The target is the PpSP15-like protein from Sergentomyia schwetzi.

Target sequence: MKSLHIFILFALFMLGAAKKSGKLTPADKCRENIKTPQDEQCIGYCEYVHYKMISKDFKLETRHINQYKNVLVKYNGIDKAKANELLQLIKSCASKLKITKDMNRNDKCKQVTKYYQCIVVDSNLLEYDRYAQAMIAYDATIKLKP

Starting binder sequence: MSLKEKLEKRIENFIKLFIKLVEIFLDFVKKVEENGGEVSEEEIEEFMKKFGEALQLFVYSFRHLIFLIRLFLEEEKEQ

A model of the two together, with the target as the first chain:
Amino acid sequence: MKSLHIFILFALFMLGAAKKSGKLTPADKCRENIKTPQDEQCIGYCEYVHYKMISKDFKLETRHINQYKNVLVKYNGIDKAKANELLQLIKSCASKLKITKDMNRNDKCKQVTKYYQCIVVDSNLLEYDRYAQAMIAYDATIKLKP
Amino acid sequence: MSLKEKLEKRIENFIKLFIKLVEIFLDFVKKVEENGGEVSEEEIEEFMKKFGEALQLFVYSFRHLIFLIRLFLEEEKEQ
């Protein structure tokens, strides 16, 4: 059956294409050694650190908040006219984080995931496809060594 | 809009991205068949670029859908 052969070829092509270029960008580096659900909790944090959108000690400083806004504007994730509105959204979401030194790493990473949710999921300011394309484009500019 | 409704929209978008990949692939296969198996290097490069860009968005959408599902499940446990 020709339809089955085409489906099989499509599936094999997808598997081959998906494996190719994973290890050089933050998105791929942060997923290199995921073995447990606890490891998955921190993927977002790991990416934000490499994007300079949060510090390694889970601190959100003005430079990190500005970096997030600047990247989305530069890569057309949002209209330039809405840049100030985006900046205020990111500041608001940052103020909601409850990260203390007594928290374990997984709980801190959960807070960073809630930060993502606040900015990207809960607000109506960012359209997901446009946000995703901007972040993919930015991610591709960053080359990391294993 | 509720987290459930946002999850549903993300799933719909994920499905749209998968369908787009299938469309790009089948369109290329159809062109090759209509040309008797002949396709230029430029046509192959155009296909690889279009498919690769669509695949990147599909993979990104899948990866972030997992985070959203996890958040939804945690929110229900807190209820």
């Amino acid at each position: 059956m020709k339809s089955l052969h085409i489906f099989i070829l499509f599936a094999l092509f997808m598997l081959g294409a998906a494996k190719k270029s994973g290890k050089l960008t933050p998105a791929d580096k942060c997923r290199e050694n995921i073995k447990t659900p606890q490891d998955e909790q921190c993927i977002g944090y790991c990416e934000y650190v490499h994007y300079k959108m949060i510090s390694k000690d889970f601190k959100l400083e003005t430079r990190h908040i500005n970096q997030y806004k600047n990247v989305l504007v530069k890569y057309n994730g949002i209209d330039k006219a809405k840049a100030n509105e985006l900046l205020q959204l990111i500041k608001s979401c940052a103020s909601k984080l409850k990260i203390t030194k007594d928290m374990n790493r997984n709980d801190k990473c959960k807070q960073v995931t809630k930060y993502y949710q606040c900015i990207v999921v809960d607000s109506n300011l960012l359209e997901y496809d446009r946000y995703a394309q901007a972040m993919i484009a930015y991610d591709a500019t960053i080359k990391l060594k294993p | 809009m509720s987290l459930k409704e946002k999850l549903e929209k993300r799933i719909e978008n994920f499905i749209k991205l998968f369908i787009k990949l299938v469309e790009i692939f089948l369109d290329f296969v159809k062109k090759v068949e209509e040309n008797g198996g002949e396709v230029s290097e430029e046509e192959i490069e155009e296909f690889m670029k279009k498919f690769g860009e669509a695949l990147q968005l599909f993979v990104y959408s899948f990866r972030h859908l997992i985070f959203l599902i996890r958040l939804f499940l945690e929110e229900e446990k807190e209820q």

All structures and binding outcomes described here were predicted by computer, not measured.

## Variant 1: V22I

The predicted effect of V22I on the starting design was neutral. In the binder's first helix, V22 had made no steady contact with the target, whereas the longer isoleucine reached the target's F10. This extra hydrophobic contact brought no evident benefit, and the starting design remained the current lead.

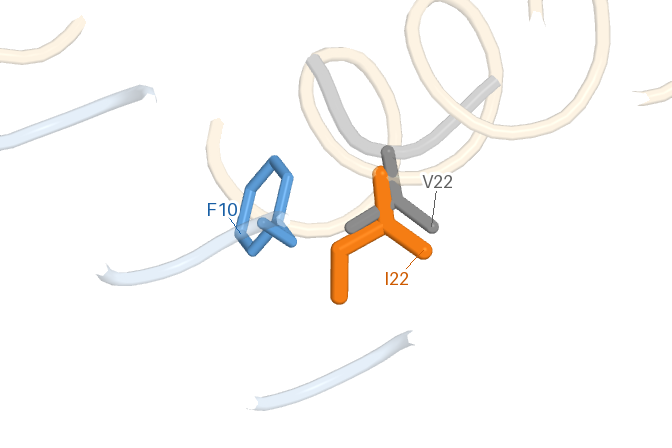
V22I is shown with the target's F10, with the old side chain in gray, the new one in orange and target residues in blue. Each close-up shows one of several predicted models, with close polar atoms joined by dashes; the description keeps to bonds found in a majority of the models.

## Variant 2: L68K

L68K had a negative predicted effect and was dropped. L68, in the binder's second helix, had rested against the target's V121, and with lysine the complex could not be modelled reliably. A charged group is costly to bury, so lysine was probably a poor partner for the nonpolar valine.

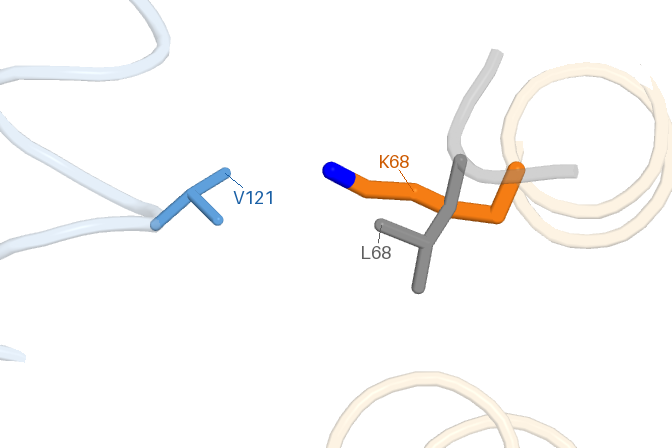
L68K is shown with the target's V121.

## Variant 3: F47Y/H64Y/L68Y

For F47Y/H64Y/L68Y, all in the second helix, the prediction was negative. The binder's F47 had lacked a steady target contact, H64 had grazed the target's R31, Y116 and Y128, and L68 had met V121. No dependable binding arrangement emerged. The larger rings at 64 and 68 may have crowded the interface, but no single mutation could be blamed, and none was kept.

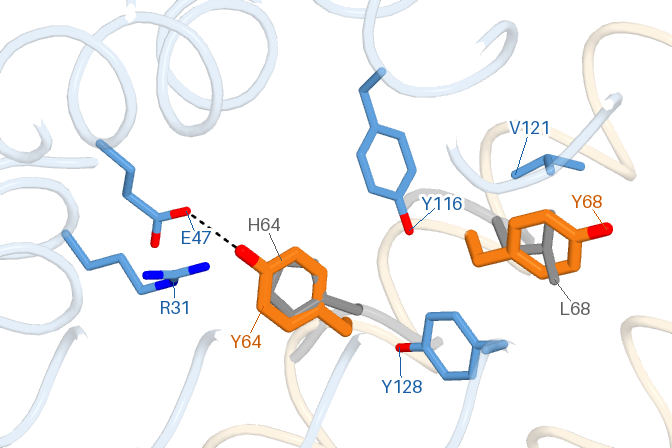
H64Y and L68Y are shown with the target's R31, E47, Y116, V121 and Y128.

## Variant 4: N13D/F18R/F67Y

The combination N13D/F18R/F67Y was negative in its predicted effect and was set aside. In the binder's first helix, N13 had hydrogen-bonded to the target's D129, while F18 had no stable target partner. F67, in the second helix, had touched the target's I43. The variant's placement was uncertain. Putting an aspartate beside D129 could have exchanged a hydrogen bond for repulsion, although that mutation was not tested alone.

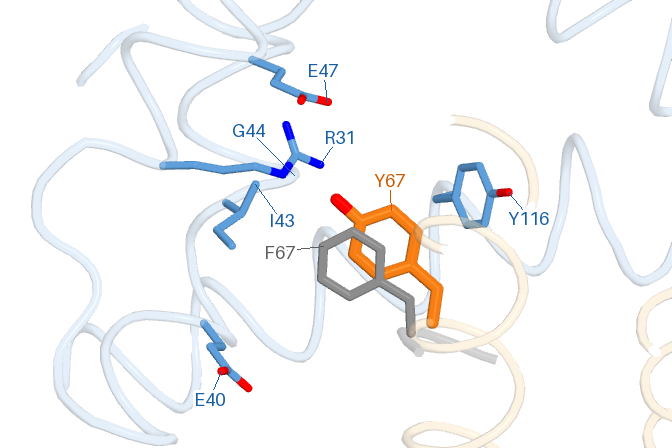
F67Y is shown on the earlier design's pose, with the target's R31, E40, I43, G44, E47 and Y116.

## Variant 5: L57F

With L57F, the effect on predicted binding was negative. L57, in the binder's second helix, had lain against the target's Q133, and the phenylalanine version yielded no trustworthy complex. Both side chains are hydrophobic, which suggested that shape mattered here: a rigid ring may not fit where branched leucine does. Leucine stayed.

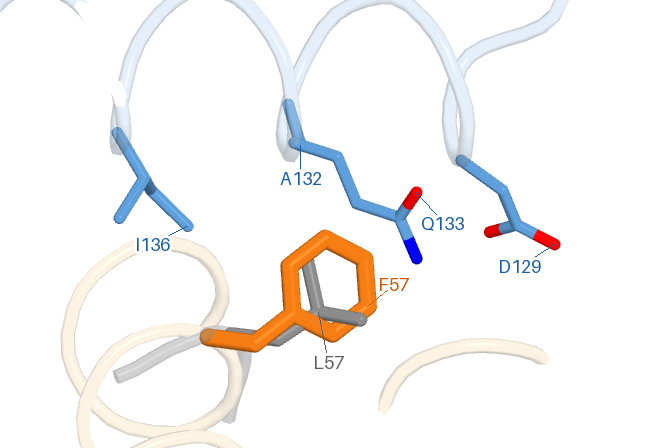
L57F is shown with the target's D129, A132, Q133 and I136.

## Variant 6: L71Y

A negative predicted effect followed from L71Y. Toward the end of the binder's second helix, L71 had nestled against the target's T113 and Q117. Tyrosine might have been too bulky for that spot, but without a reliable model of the variant the cause remained open. The current lead was unchanged.

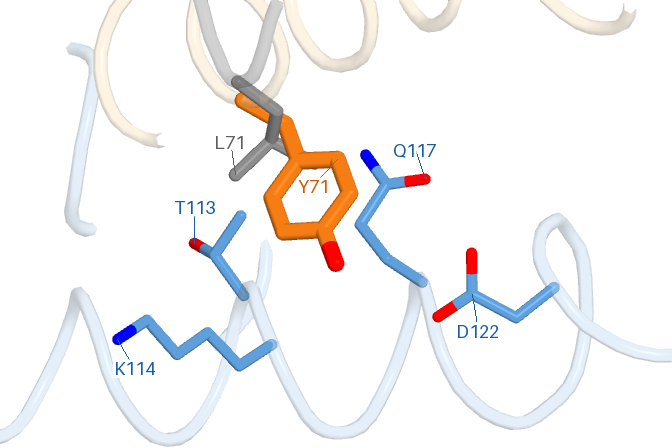
L71Y is shown with the target's T113, K114, Q117 and D122.

## Variant 7: K6Y/F25D/R63Y

For K6Y/F25D/R63Y, the prediction was positive, and this variant became the current lead. In the first helix, K6 had formed a salt bridge with the target's D122 and hydrogen bonds to the backbone of V121 and D122. Y6 kept only a nonpolar contact with V121. D25 gave up phenylalanine's contact with the target's F10 and hydrogen-bonded to its H5.

In the second helix, R63 had paired with the target's D28 but also sat close to its positively charged R31. Y63 lay against R31 without that repulsion, a plausible source of the gain. However, the whole binder also shifted: its L55 reached the target's F10 and F13, while its F51, L68 and L71 lost contact with M14, V121 and Q117, respectively. No one mutation could be credited.

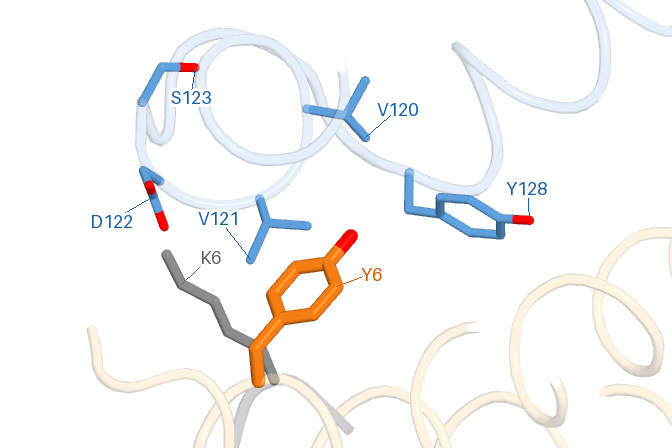
K6Y is shown with the target's V120, V121, D122, S123 and Y128.

## Variant 8: L57F/Y63M/E74P

The predicted effect of L57F/Y63M/E74P was strongly negative, and all three were discarded. The binder's L57 had touched the target's Q133, Y63 had leaned on R31, and E74 had only brushed Q41 and K110. The variant could not be placed with confidence. L57F had already been unfavorable alone, methionine removed the ring beside R31, and proline may have disrupted the end of the second helix. Their contributions could not be separated.

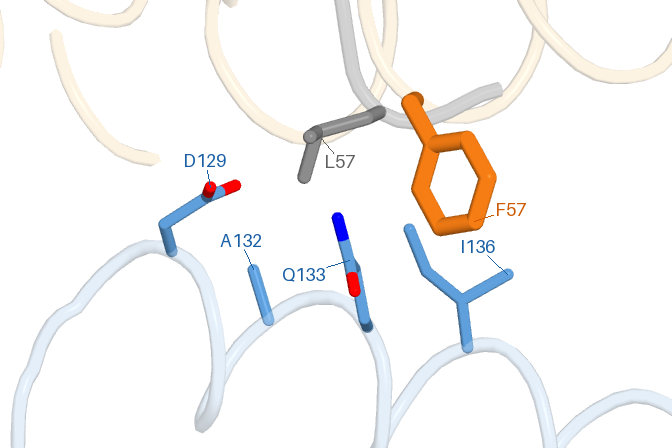
L57F is shown with the target's D129, A132, Q133 and I136.

## Variant 9: D25F

Restoring phenylalanine with D25F was neutral in the prediction, so the current lead kept aspartate. A hydrogen bond to the target's H5 gave way to hydrophobic contacts with its L9, F10 and F13. The binder's L21 and F51 also gained contact with the target's M14, and V22 with F10, but L55 lost F10 and F13. These exchanges apparently balanced, suggesting that F25D had not driven the gain in variant 7.

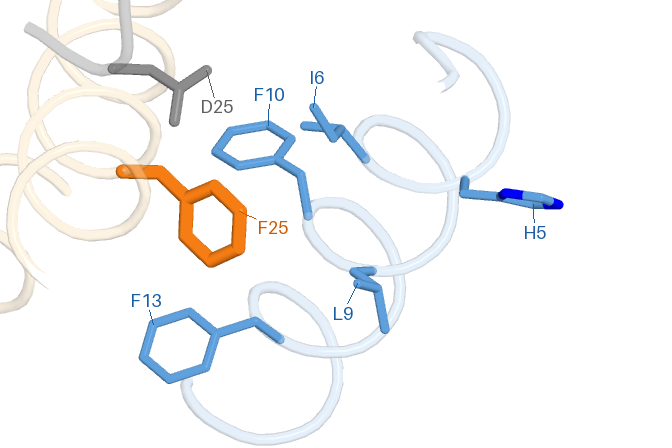
D25F is shown with the target's H5, I6, L9, F10 and F13.

## Variant 10: H64Q

H64Q produced a negative predicted effect and was not retained. In the current lead, the binder's H64 hydrogen-bonded to the target's Y116 and fitted against both Y116 and Y128. No convincing complex was obtained with glutamine, which can form hydrogen bonds but lacks the compact, flat ring that probably suited these two tyrosines.

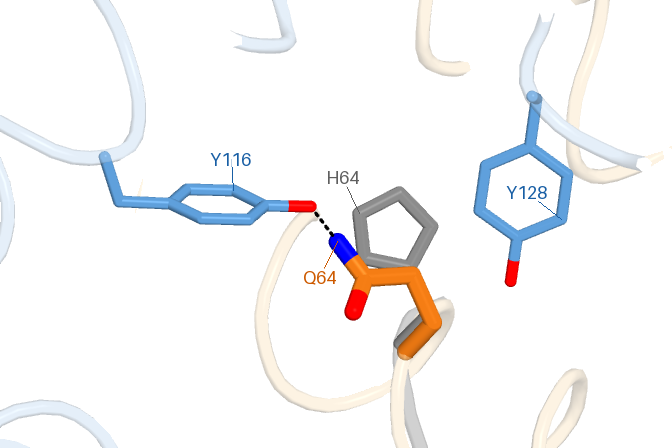
H64Q is shown with the target's Y116 and Y128.

## Variant 11: L57D

For L57D, the computed effect was strongly negative. Replacing the leucine that met the target's Q133 left the binder without a well-defined placement. Aspartate offers less nonpolar surface and may have been repelled by the target's nearby D129. Together with L57F, this suggested a site needing both leucine's shape and its hydrophobicity, and leucine was again kept.

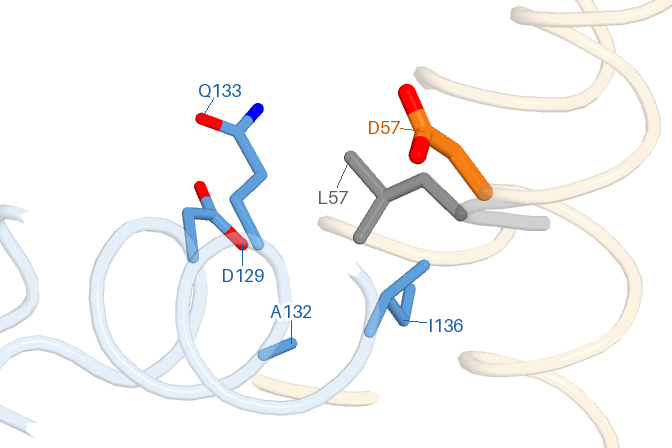
L57D is shown with the target's D129, A132, Q133 and I136.

## Variant 12: Y60R

Y60R had a strongly positive predicted effect and gave the new current lead. Midway along the binder's second helix, Y60 had contacted the target's Y128, A132, M135 and I136. Arginine retained A132 and I136, made a backbone hydrogen bond with Y128, and formed a salt bridge with the target's E47. Its long stem and charged tip seemed to serve the nonpolar and acidic parts of the site at once, outweighing the like charge of the target's nearby R31. Elsewhere, the binder's R10 gained a salt bridge with the target's D129, L57 also reached D129, and L71 regained Q117.

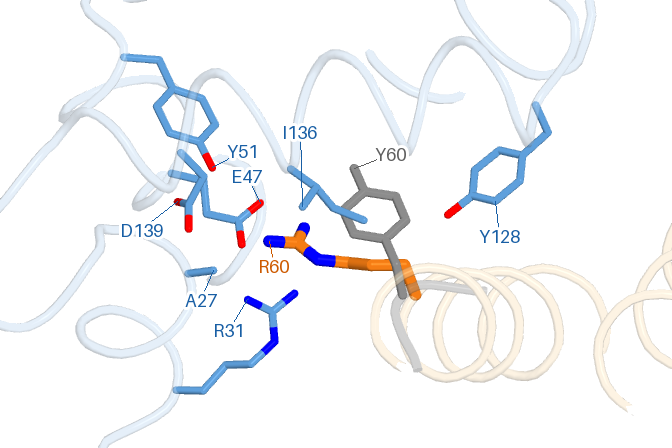
Y60R is shown with the target's A27, R31, E47, Y51, Y128, I136 and D139.

## Variant 13: R60F

With R60F, the prediction was strongly negative, so arginine stayed. Phenylalanine touched the target's Y128, A132 and I136, much as tyrosine had, but the salt bridge to E47 and the backbone hydrogen bond disappeared. The binder's L57 also lost contact with the target's D129. Nonpolar contact alone apparently could not replace arginine's polar interactions, even with the repulsion from R31 removed.

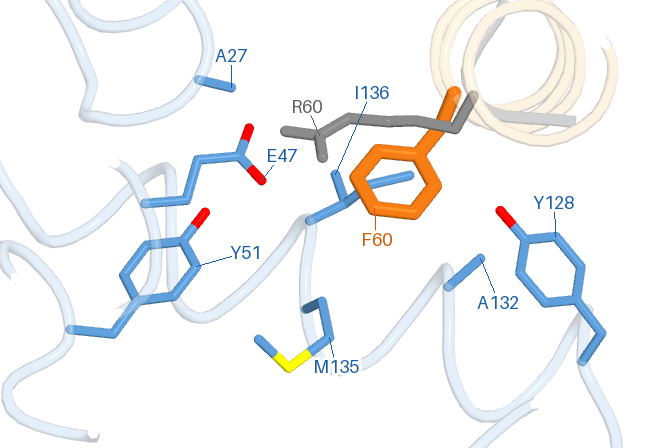
R60F is shown with the target's A27, E47, Y51, Y128, A132, M135 and I136.

## Variant 14: D25F

Tried on the design carrying R60, D25F was positive in its predicted effect, and the variant became the current lead. By this stage D25 no longer hydrogen-bonded to the target's H5 and merely skimmed I6. Phenylalanine engaged the target's L9, F10 and F13, while the binder's F18 and V22 gained contact with F10, and its F47 with F13. Unlike in variant 9, these hydrophobic contacts cost neither a hydrogen bond nor contacts elsewhere, which may explain the different outcome.

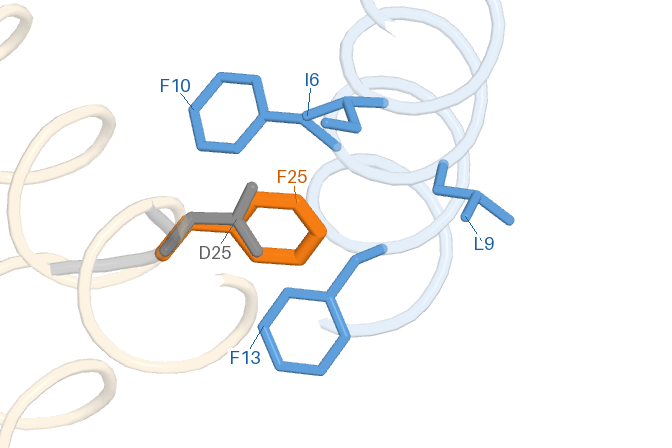
D25F is shown with the target's I6, L9, F10 and F13, with the old binder laid onto the new pose.

## Variant 15: H64Q

On this current lead, the predicted effect of H64Q was strongly negative, and histidine was retained. Glutamine preserved the hydrogen bond to the target's Y116 and the contact with Y128, but no longer lay snugly against Y116. The binder's N13 lost its hydrogen bond to the target's D129 and F67 lost Q117, although L55 gained A17. Histidine's ring therefore seemed to provide a fit that hydrogen bonding alone could not.

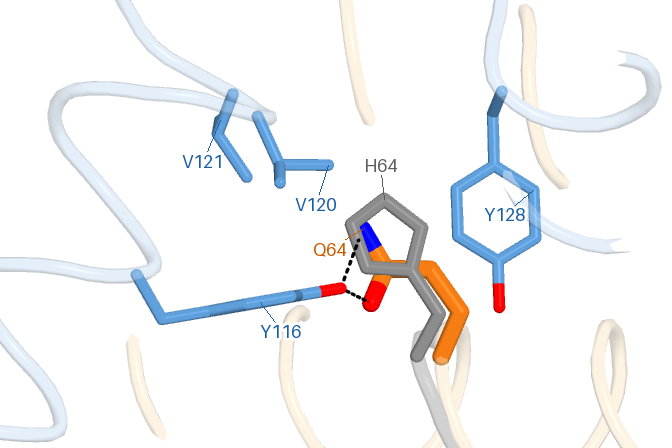
H64Q is shown with the target's Y116, V120, V121 and Y128.

## Variant 16: Y6F/F25A/R60N

Y6F/F25A/R60N gave a strongly negative prediction and was not carried forward. The binder's Y6 had touched the target's V121, and F25 had covered L9, F10 and F13. R60 had paired with the target's E47, hydrogen-bonded with Y51 and Y128, and contacted I136. No reliable complex was found. Y6F removed only a hydroxyl, whereas alanine lacks a ring and asparagine lacks arginine's reach and charge. The latter two were the likelier causes, though neither was isolated.

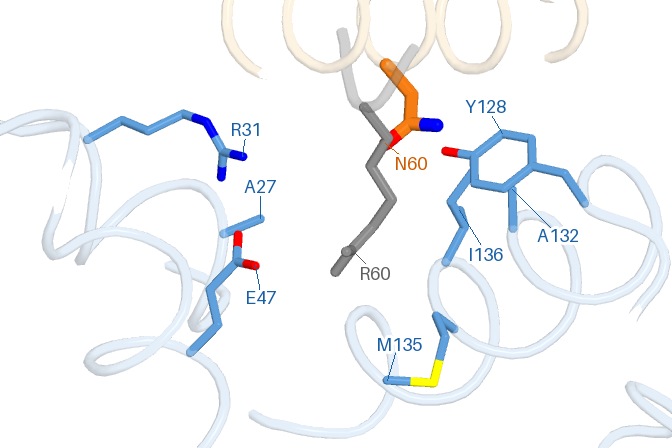
R60N is shown with the target's A27, R31, E47, Y128, A132, M135 and I136.

## The final design

The best design was variant 14, which differed from the start by K6Y/Y60R/R63Y, with F25 restored. Its predicted binding was far better than the starting design's, and its interface was modelled with confidence.

Final binder sequence: MSLKEYLEKRIENFIKLFIKLVEIFLDFVKKVEENGGEVSEEEIEEFMKKFGEALQLFVRSFYHLIFLIRLFLEEEKEQ

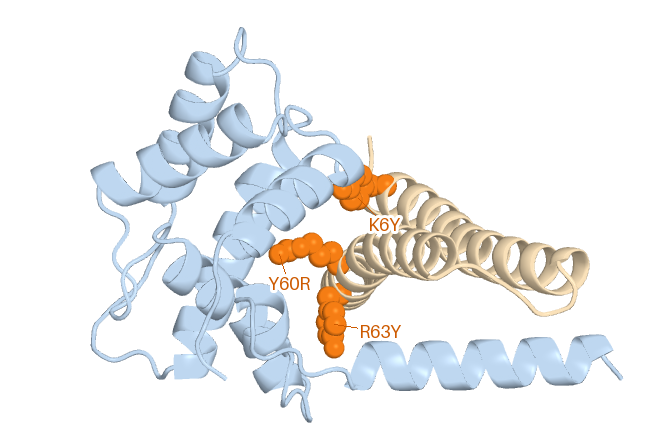
The final complex is shown with the target in pale blue, the binder in pale orange and the side chains that differ from the start as orange spheres.

## What the target wants from a binder

The predictions favored arginine at binder position 60, reaching the target's E47 while touching I136, and histidine at 64, fitting against the target's Y116 and Y128. They also favored hydrophobic cover for the target's L9, F10, F13 and M14, supplied by the binder's F25, once R60 was present, together with F18, L21, V22, F47, M48, F51 and L55.

Leucine was preferred at binder positions 57, 68 and 71, facing the target's Q133, V121 and Q117. Tyrosines at 6 and 63, against the target's V121 and R31, were favored together but never assessed singly. The binder's R10 and N13 supplied polar partners for the target's D129, as R70 did for E40, though their individual worth was not established.

The predictions argued against an aromatic ring in place of R60, glutamine at 64, phenylalanine or aspartate at 57, lysine at 68 and tyrosine at 71.